Nanobody variants against a VRR-NUC domain-containing protein

The site on this VRR-NUC domain-containing protein posed a problem of mixed chemistry. One helix displayed a charged glutamate right beside a tryptophan and several aliphatic side chains, with a short strand and a second helix nearby. A binder had to cover the greasy surface while leaving the carboxylate with water or polar partners. All structures and changes in binding described here came from computation, and none was checked by experiment.

Target sequence: MIRQYLAVRGIESVHVPNGAVLAGDSKARGQQMNTLKGQGLKLGFPDLIAFAPKGQIGFIEVKSESGRVSDDQKACHEWLIVLGHKVSVCRSIEDVAETLEAWGWA

Starting nanobody (VHH), numbered sequentially along the chain and not by an antibody scheme: QLQLVESGGGLVQAGGSMRLSCAASGSISGRLMGWHRQAPGKQRELVAAILGGDTYYDDSVKGRFTISRDNTKNTVYLQMNSLKVEDTAVYYCARVKYGPPNTIYWGQGTQVTVSS

Predicted starting complex, target first:
């Protein structure tokens, strides 16, 4: 729903796969996670990257109404924001509309 | 509403040192805290940030500035050594404000003026 709403507004979005399906026992899964982190996996990265006209980029964390923002997500979001990037947590289409307006994309 | 109050700015000669403080009206534990600066005619830029044991420094200040925090006093510090005229700016303390969208709480700023 959120990605469809963005598309109607002329905003391209990419879903970032935050959950890896790891195989094997706990040792094998630990090795796979270490390999992914060495390749640049960032815990807590936002679910969506949004692309608006004129080279504008924003990050959207998608949550259910009751979903919590994890500590890894908070840390990642805070680093992105102080570096000057646009980040928002959205729980509804109304949140997305509010976000686009505040970002000047509406 | 979180309030951030910077202090410790003033006039200093090049090569000197100065320590800025930022007092928060609420807990800063577990939160990223940042220092930004804005020189005349320039955009505000990130100078340093700290979250737990992780720090960031702009290349122009690495080795000269040190960010630190005291969670029990809800205070963030910026130790500035070997000051240059180019460091002249208003320095702002910053912390993320959650919402949709997330933005930044800013302090009022403290002027740092480095004379040659």
């Amino acid at each position: 729903m959120i990605r469809q709403y963005l598309a109607v507004r002329g905003i391209e979005s990419v879903h970032v796969p935050n959950g890896a399906v790891l195989a094997g026992d706990s040792k094998a899964r630990g090795q796979q996670m270490n390999t992914l982190k060495g390749q640049g996996l960032k815990l807590g990265f936002p679910d969506l990257i949004a692309f608006a006209p004129k080279g504008q980029i924003g990050f959207i964390e998608v949550k259910s109404e009751s979903g919590r923002v994890s500590d890894d997500q908070k840390a990642c979001h805070e680093w992105l924001i102080v570096l000057g990037h646009k980040v928002s947590v959205c729980r509804s289409i109304e949140d997305v509309a509010e976000t686009l307006e505040a970002w000047g994309w509406a | 509403q979180l309030q951030l109050v910077e202090s410790g700015g003033g006039l200093v000669q090049a090569g000197g040192s100065m320590r800025l403080s930022c007092a928060a009206s609420g807990s800063i534990s577990g939160r990223l805290m940042g220092w930004h600066r804005q020189a005349p005619g320039k955009q505000r830029e990130l100078v340093a940030a700290i979250l737990g044991g992780d720090t960031y420094y702009d290349d122009s200040v690495k080795g000269r500035f040190t960010i630190s925090r005291d969670n029990t006093k809800n205070t963030v510090y910026l130790q500035m050594n070997s000051l240059k005229v180019e460091d002249t700016a208003v320095y702002y303390c910053a912390r993320v404000k959650y919402g949709p969208p997330n933005t930044i709480y800013w302090g009022q700023g403290t002027q740092v003026t480095v004379s040659s």

In the starting model, binder R31 in CDR1 formed a salt bridge with target E78, while CDR2 gathered around target W79. CDR3 reached from that helix across the strand at target V87 to the second helix. Each variant made one edit to the binder and was compared with the parent sequence, meaning the best design up to that point.

1. L32→K changed a CDR1 leucine that lay against target E78, W79 and V82 and hydrogen-bonded to E78 through its backbone. The edit was predicted to diminish binding severely. No reliable pose emerged, so the lysine's contacts were unknown. The likely cost was placing a charge against the nonpolar W79 and V82, which the nearby glutamate apparently could not offset.

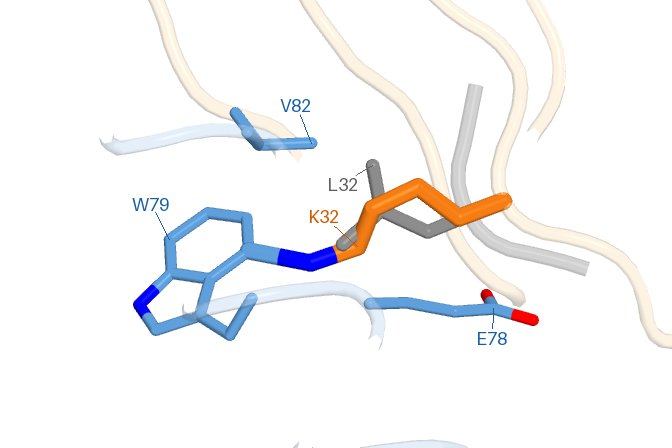
L32→K is shown with the old side chain in gray, the new one in orange, and target E78, W79 and V82 in blue. Dashes in these pictures mark polar contacts in a single prediction; the text goes by what most predictions agree on, which may be fewer bonds.

2. L32→V shortened the same leucine, keeping a hydrocarbon beside target E78, W79 and V82. Predicted binding was about the same, and the parent sequence stayed. Valine touched all three residues and preserved the backbone hydrogen bond, which suggested that a smaller aliphatic group could cover this patch adequately.

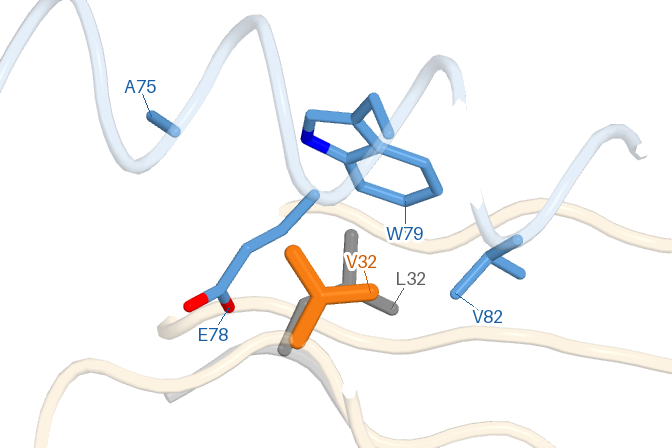
L32→V is shown with target A75, E78, W79 and V82.

3. V96→A trimmed a CDR3 valine that rested on target E78 and I81. This variant was expected to be a weaker binder. Its complex could not be modelled with confidence. Lost contact with the helix may have contributed, but without a dependable structure the effect could not be put down to size alone.

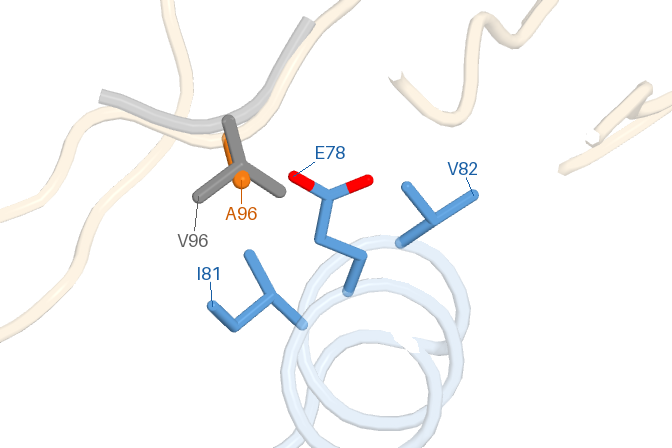
V96→A appears beside target E78, I81 and V82.

4. V96→S put a small hydroxyl-bearing side chain in place of the valine touching target E78 and I81. The edit was expected neither to help nor to hurt, and it was not kept. Serine still met I81 but no longer lay against E78. The contacts did not explain why serine was tolerated when alanine was not.

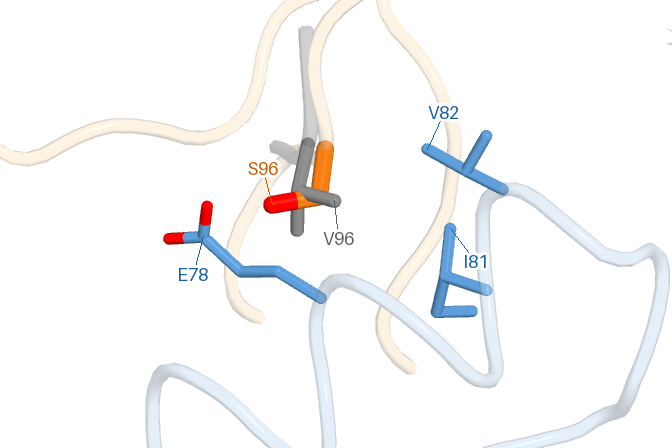
V96→S is drawn with target E78, I81 and V82.

5. L51→Y introduced an aromatic ring in CDR2, where leucine contacted target A75 and W79. The prediction showed little change in binding, so leucine remained. Tyrosine lay against the same two residues, and its extra bulk and hydroxyl seemed to find nothing further to engage.

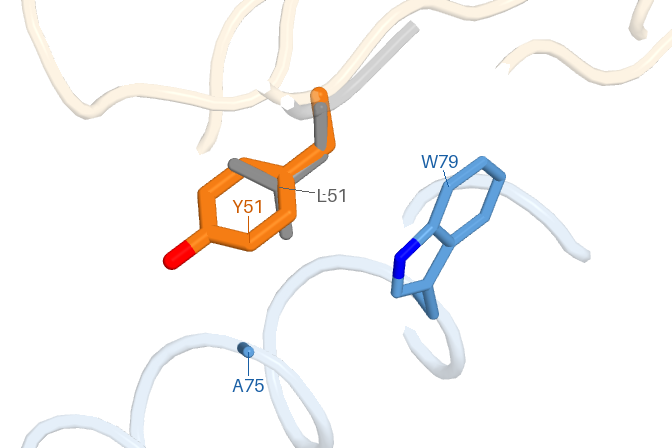
L51→Y is shown next to target A75 and W79.

6. P101→E replaced a CDR3 proline that nestled against target T99, A102 and W103 on the second helix. The edit was expected to hurt. Glutamate only grazed target A102, and the nanobody shifted. Binder V96 gained contact with target V82, and binder Y98 with target H77. However, the hydrogen bonds from binder Y98 to target E78 and from binder N102 to target V87 disappeared, as did the contact of binder I104 with target I81. Proline probably supplied both a compact nonpolar surface and a backbone restraint that positioned the loop.

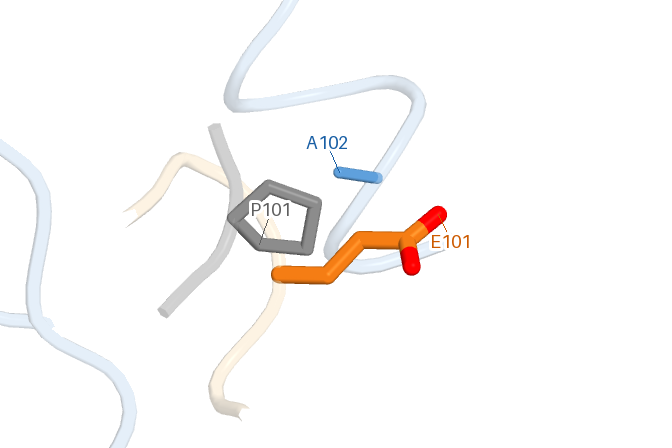
P101→E is shown near target A102, with the old binder laid onto the new pose.

7. G99→T added a branched side chain to a CDR3 glycine that only brushed target S88. A weaker binder was expected, and the modelling gave no trustworthy placement for it. Since glycine made so little contact, its value may have lain in allowing a backbone turn that threonine adopts poorly.

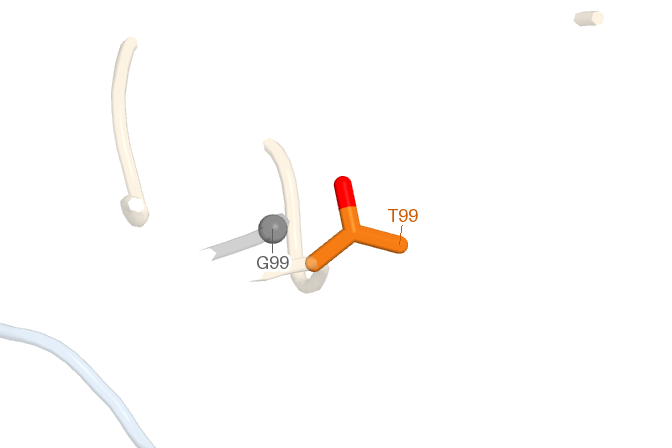
G99→T is shown with no target residue close enough to be drawn.

8. V96→R placed a long, positively charged side chain where valine met target E78 and I81. This was expected to hurt badly. The bound arrangement was too uncertain to read contacts from. Although the neighboring glutamate offered a salt bridge in principle, arginine probably lacked room between the loop and the helix.

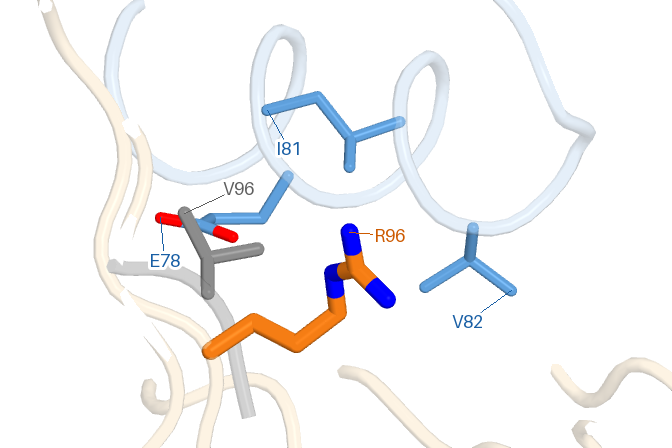
V96→R appears with target E78, I81 and V82.

9. V96→N exchanged that valine, with its contacts to target E78 and I81, for a polar amide. The change was predicted to diminish binding. Asparagine kept both contacts, and binder Y98 gained one with target K74, so the contacts alone did not account for the decline. One possibility was that the amide shed water without finding hydrogen bonds in return.

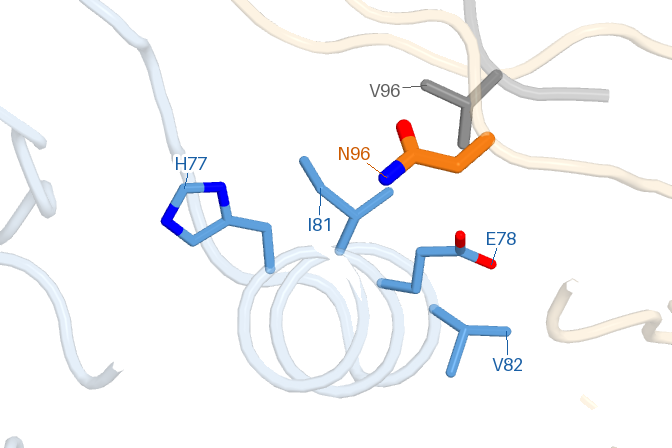
V96→N is shown among target H77, E78, I81 and V82.

10. L32→W enlarged the CDR1 leucine that sat on target E78, W79 and V82. The result was expected to be a weaker binder. Tryptophan retained the backbone hydrogen bond to E78 and added a bond to the backbone of target A75. It touched E78 and W79 but not V82, while binder A49 and L51 both lost contact with W79. The large ring seemed to crowd CDR2 away from the target's tryptophan, costing more than the new bond returned.

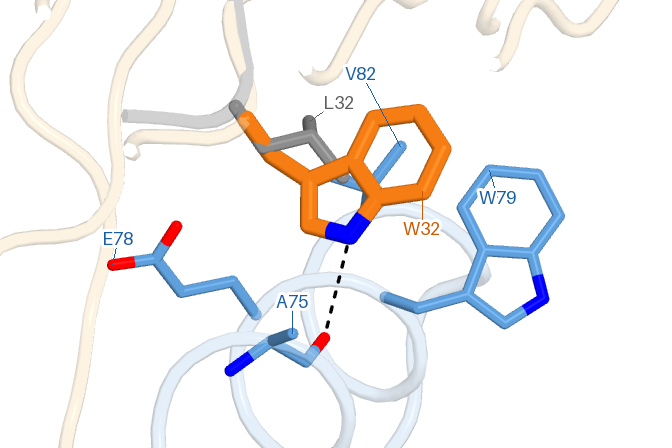
L32→W is drawn beside target A75, E78, W79 and V82.

11. I104→M swapped a branched CDR3 side chain lying on target I81 for a longer, more flexible one. The edit was predicted to boost binding, and this variant became the parent sequence. Methionine itself made only glancing contact with target V82. Elsewhere, binder R31 settled against target E78 and binder P100 against target E98. Binder N102 lost its backbone-to-backbone hydrogen bond with target V87, though its side chain bonded to that backbone. The benefit may have come from letting the loop resettle, since methionine's own contacts did not explain it.

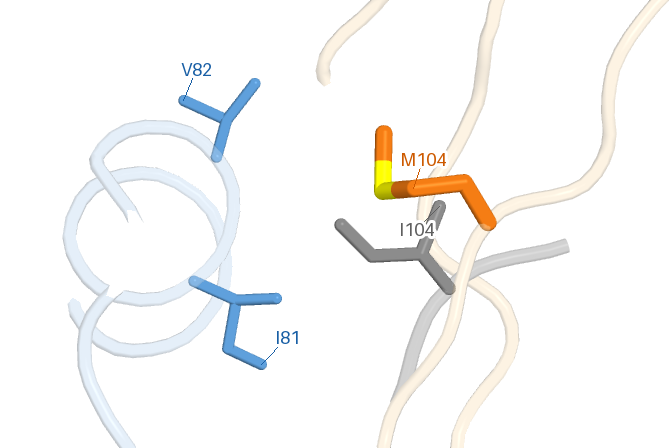
I104→M is shown with target I81 and V82.

12. L51→Y was made again, now alongside binder M104, replacing the leucine that touched target A75 and W79. This time it was expected to hurt. Tyrosine kept both local contacts, but the recently gained packing of binder R31 on target E78 and binder P100 on target E98 was lost. The ring may have disturbed the fit that came with methionine, so an edit that was neutral in one sequence proved costly in another.

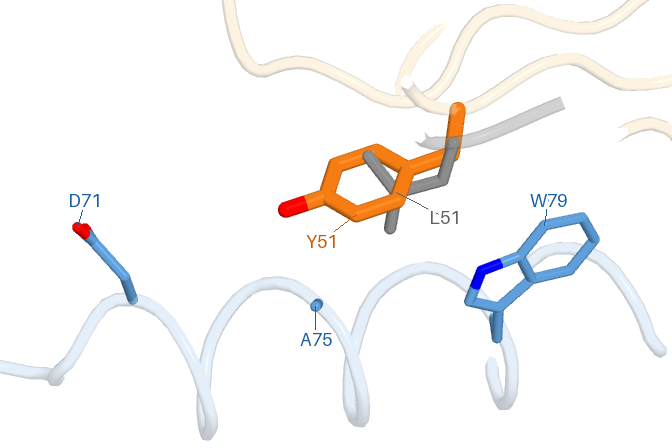
L51→Y appears with target D71, A75 and W79.

13. Y98→S removed a CDR3 ring that, in the parent sequence, leaned on target E78 and I81 and hydrogen-bonded to E78. Binding was predicted to stay roughly level, and tyrosine was retained. Serine had no lasting contact with the target. Binder R31 also lost its packing on E78, and binder N102 its hydrogen bond to target V87. Meanwhile, binder P100 moved from target E98 to D95, and binder P101 gained target S88 and T99. The prolines' new contacts may have made up for the losses.

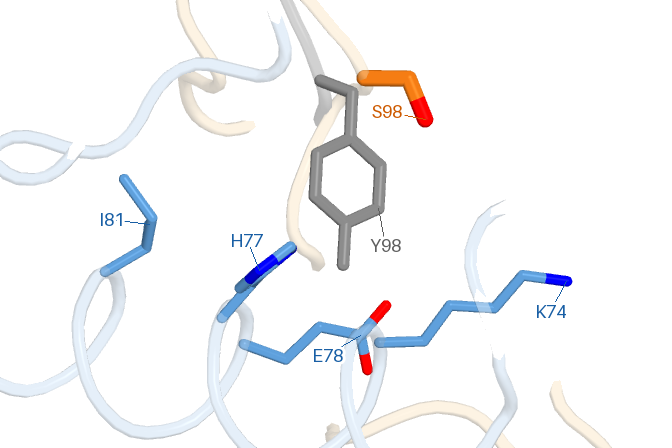
Y98→S is shown with target K74, H77, E78 and I81.

14. N102→D put a negative charge on a CDR3 residue that touched target I81 and hydrogen-bonded to the backbone of target V87. No appreciable change in binding was predicted, and the edit was left behind. Aspartate contacted I81 and V87, and the backbone-to-backbone bond with V87 returned. Binder P100 traded target E98 for D95, binder P101 gained target S88 and T99, and binder R31 lost its packing on target E78. These gains and losses apparently balanced out.

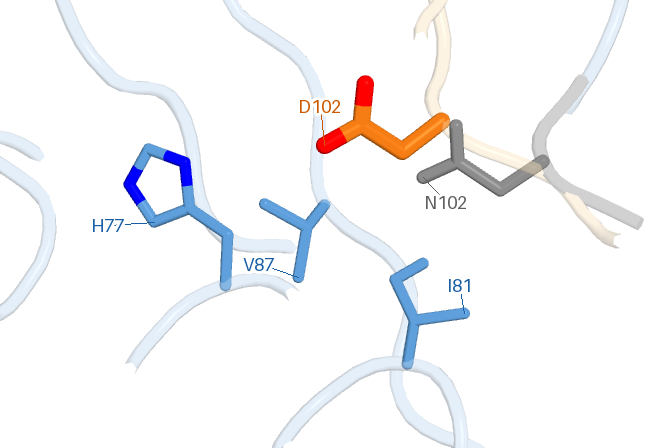
N102→D is drawn near target H77, I81 and V87.

15. N102→L replaced the same asparagine, which met target I81 and the backbone of V87, with a hydrocarbon of similar size. This variant was expected to be a stronger binder and became the parent sequence, with M104 carried forward. Leucine contacted target H77, I81, V87, S88 and V89, and its backbone hydrogen-bonded to that of V87. Binder Y98 gained a hydrogen bond to the backbone of target K74, and binder P101 reached target S88. Binder P100 again traded target E98 for D95, and binder R31 lost its packing on target E78. Aspartate had restored the same V87 bond without benefit, so the likelier cause was leucine filling the space between helix and strand.

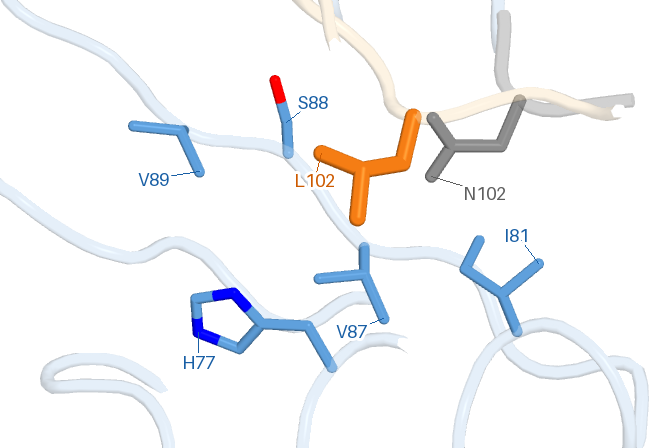
N102→L is shown among target H77, I81, V87, S88 and V89.

16. L32→I moved the branch point of the side chain resting on target E78, W79 and V82. The edit was predicted to diminish binding, so leucine stayed. Isoleucine kept those contacts and the backbone hydrogen bond, but binder Y98 lost both its packing and its hydrogen bond with target K74. A subtle change of shape may have carried through to CDR3. Branching near the backbone was not a sufficient explanation, because valine had been tolerated in the starting sequence.

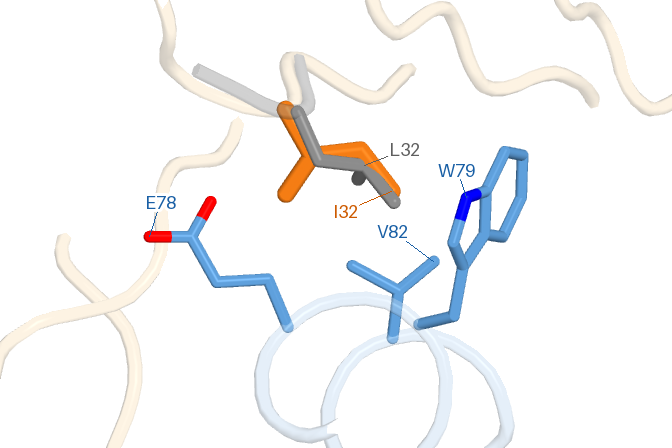
L32→I appears beside target E78, W79 and V82.

The best design overall was variant 15, which combined I104→M and N102→L. It was expected to be a far stronger binder than the start, and its interface was modelled with confidence.

Final sequence: QLQLVESGGGLVQAGGSMRLSCAASGSISGRLMGWHRQAPGKQRELVAAILGGDTYYDDSVKGRFTISRDNTKNTVYLQMNSLKVEDTAVYYCARVKYGPPLTMYWGQGTQVTVSS

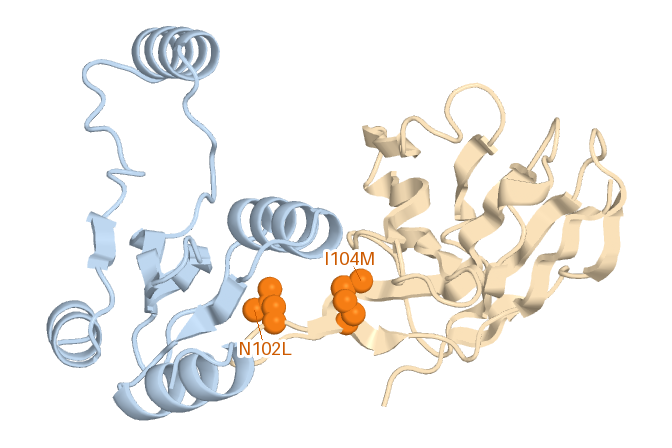
The whole final complex is shown with the target in pale blue, the binder in pale orange, and the side chains that differ from the start as orange spheres.

The predictions favored a binder that gave target E78 polar partners and covered its surroundings with well-fitted nonpolar groups. In the final model, those partners were binder R31, Y98 and the backbone of L32, although Y98 had been replaceable by serine in an earlier parent sequence. Binder L32, A49, L51 and Y56 surrounded target W79, and framework L46 met target V82. Binder position 32 suited a modest aliphatic side chain, with leucine the safest, and position 96 suited valine or serine. Further along CDR3, the predictions favored glycine at 99, proline at 101 against the second helix, leucine at 102 between helix and strand, and methionine at 104, which ended up against target I81.

The predictions weighed most heavily against long, positively charged side chains at binder positions 32 and 96, despite the nearby glutamate. They also disfavored tryptophan at 32, alanine or asparagine at 96, threonine at 99 and glutamate at 101. In the improved sequences, tyrosine at 51 and isoleucine at 32 were best avoided too, since each kept its local contacts while contacts elsewhere were lost.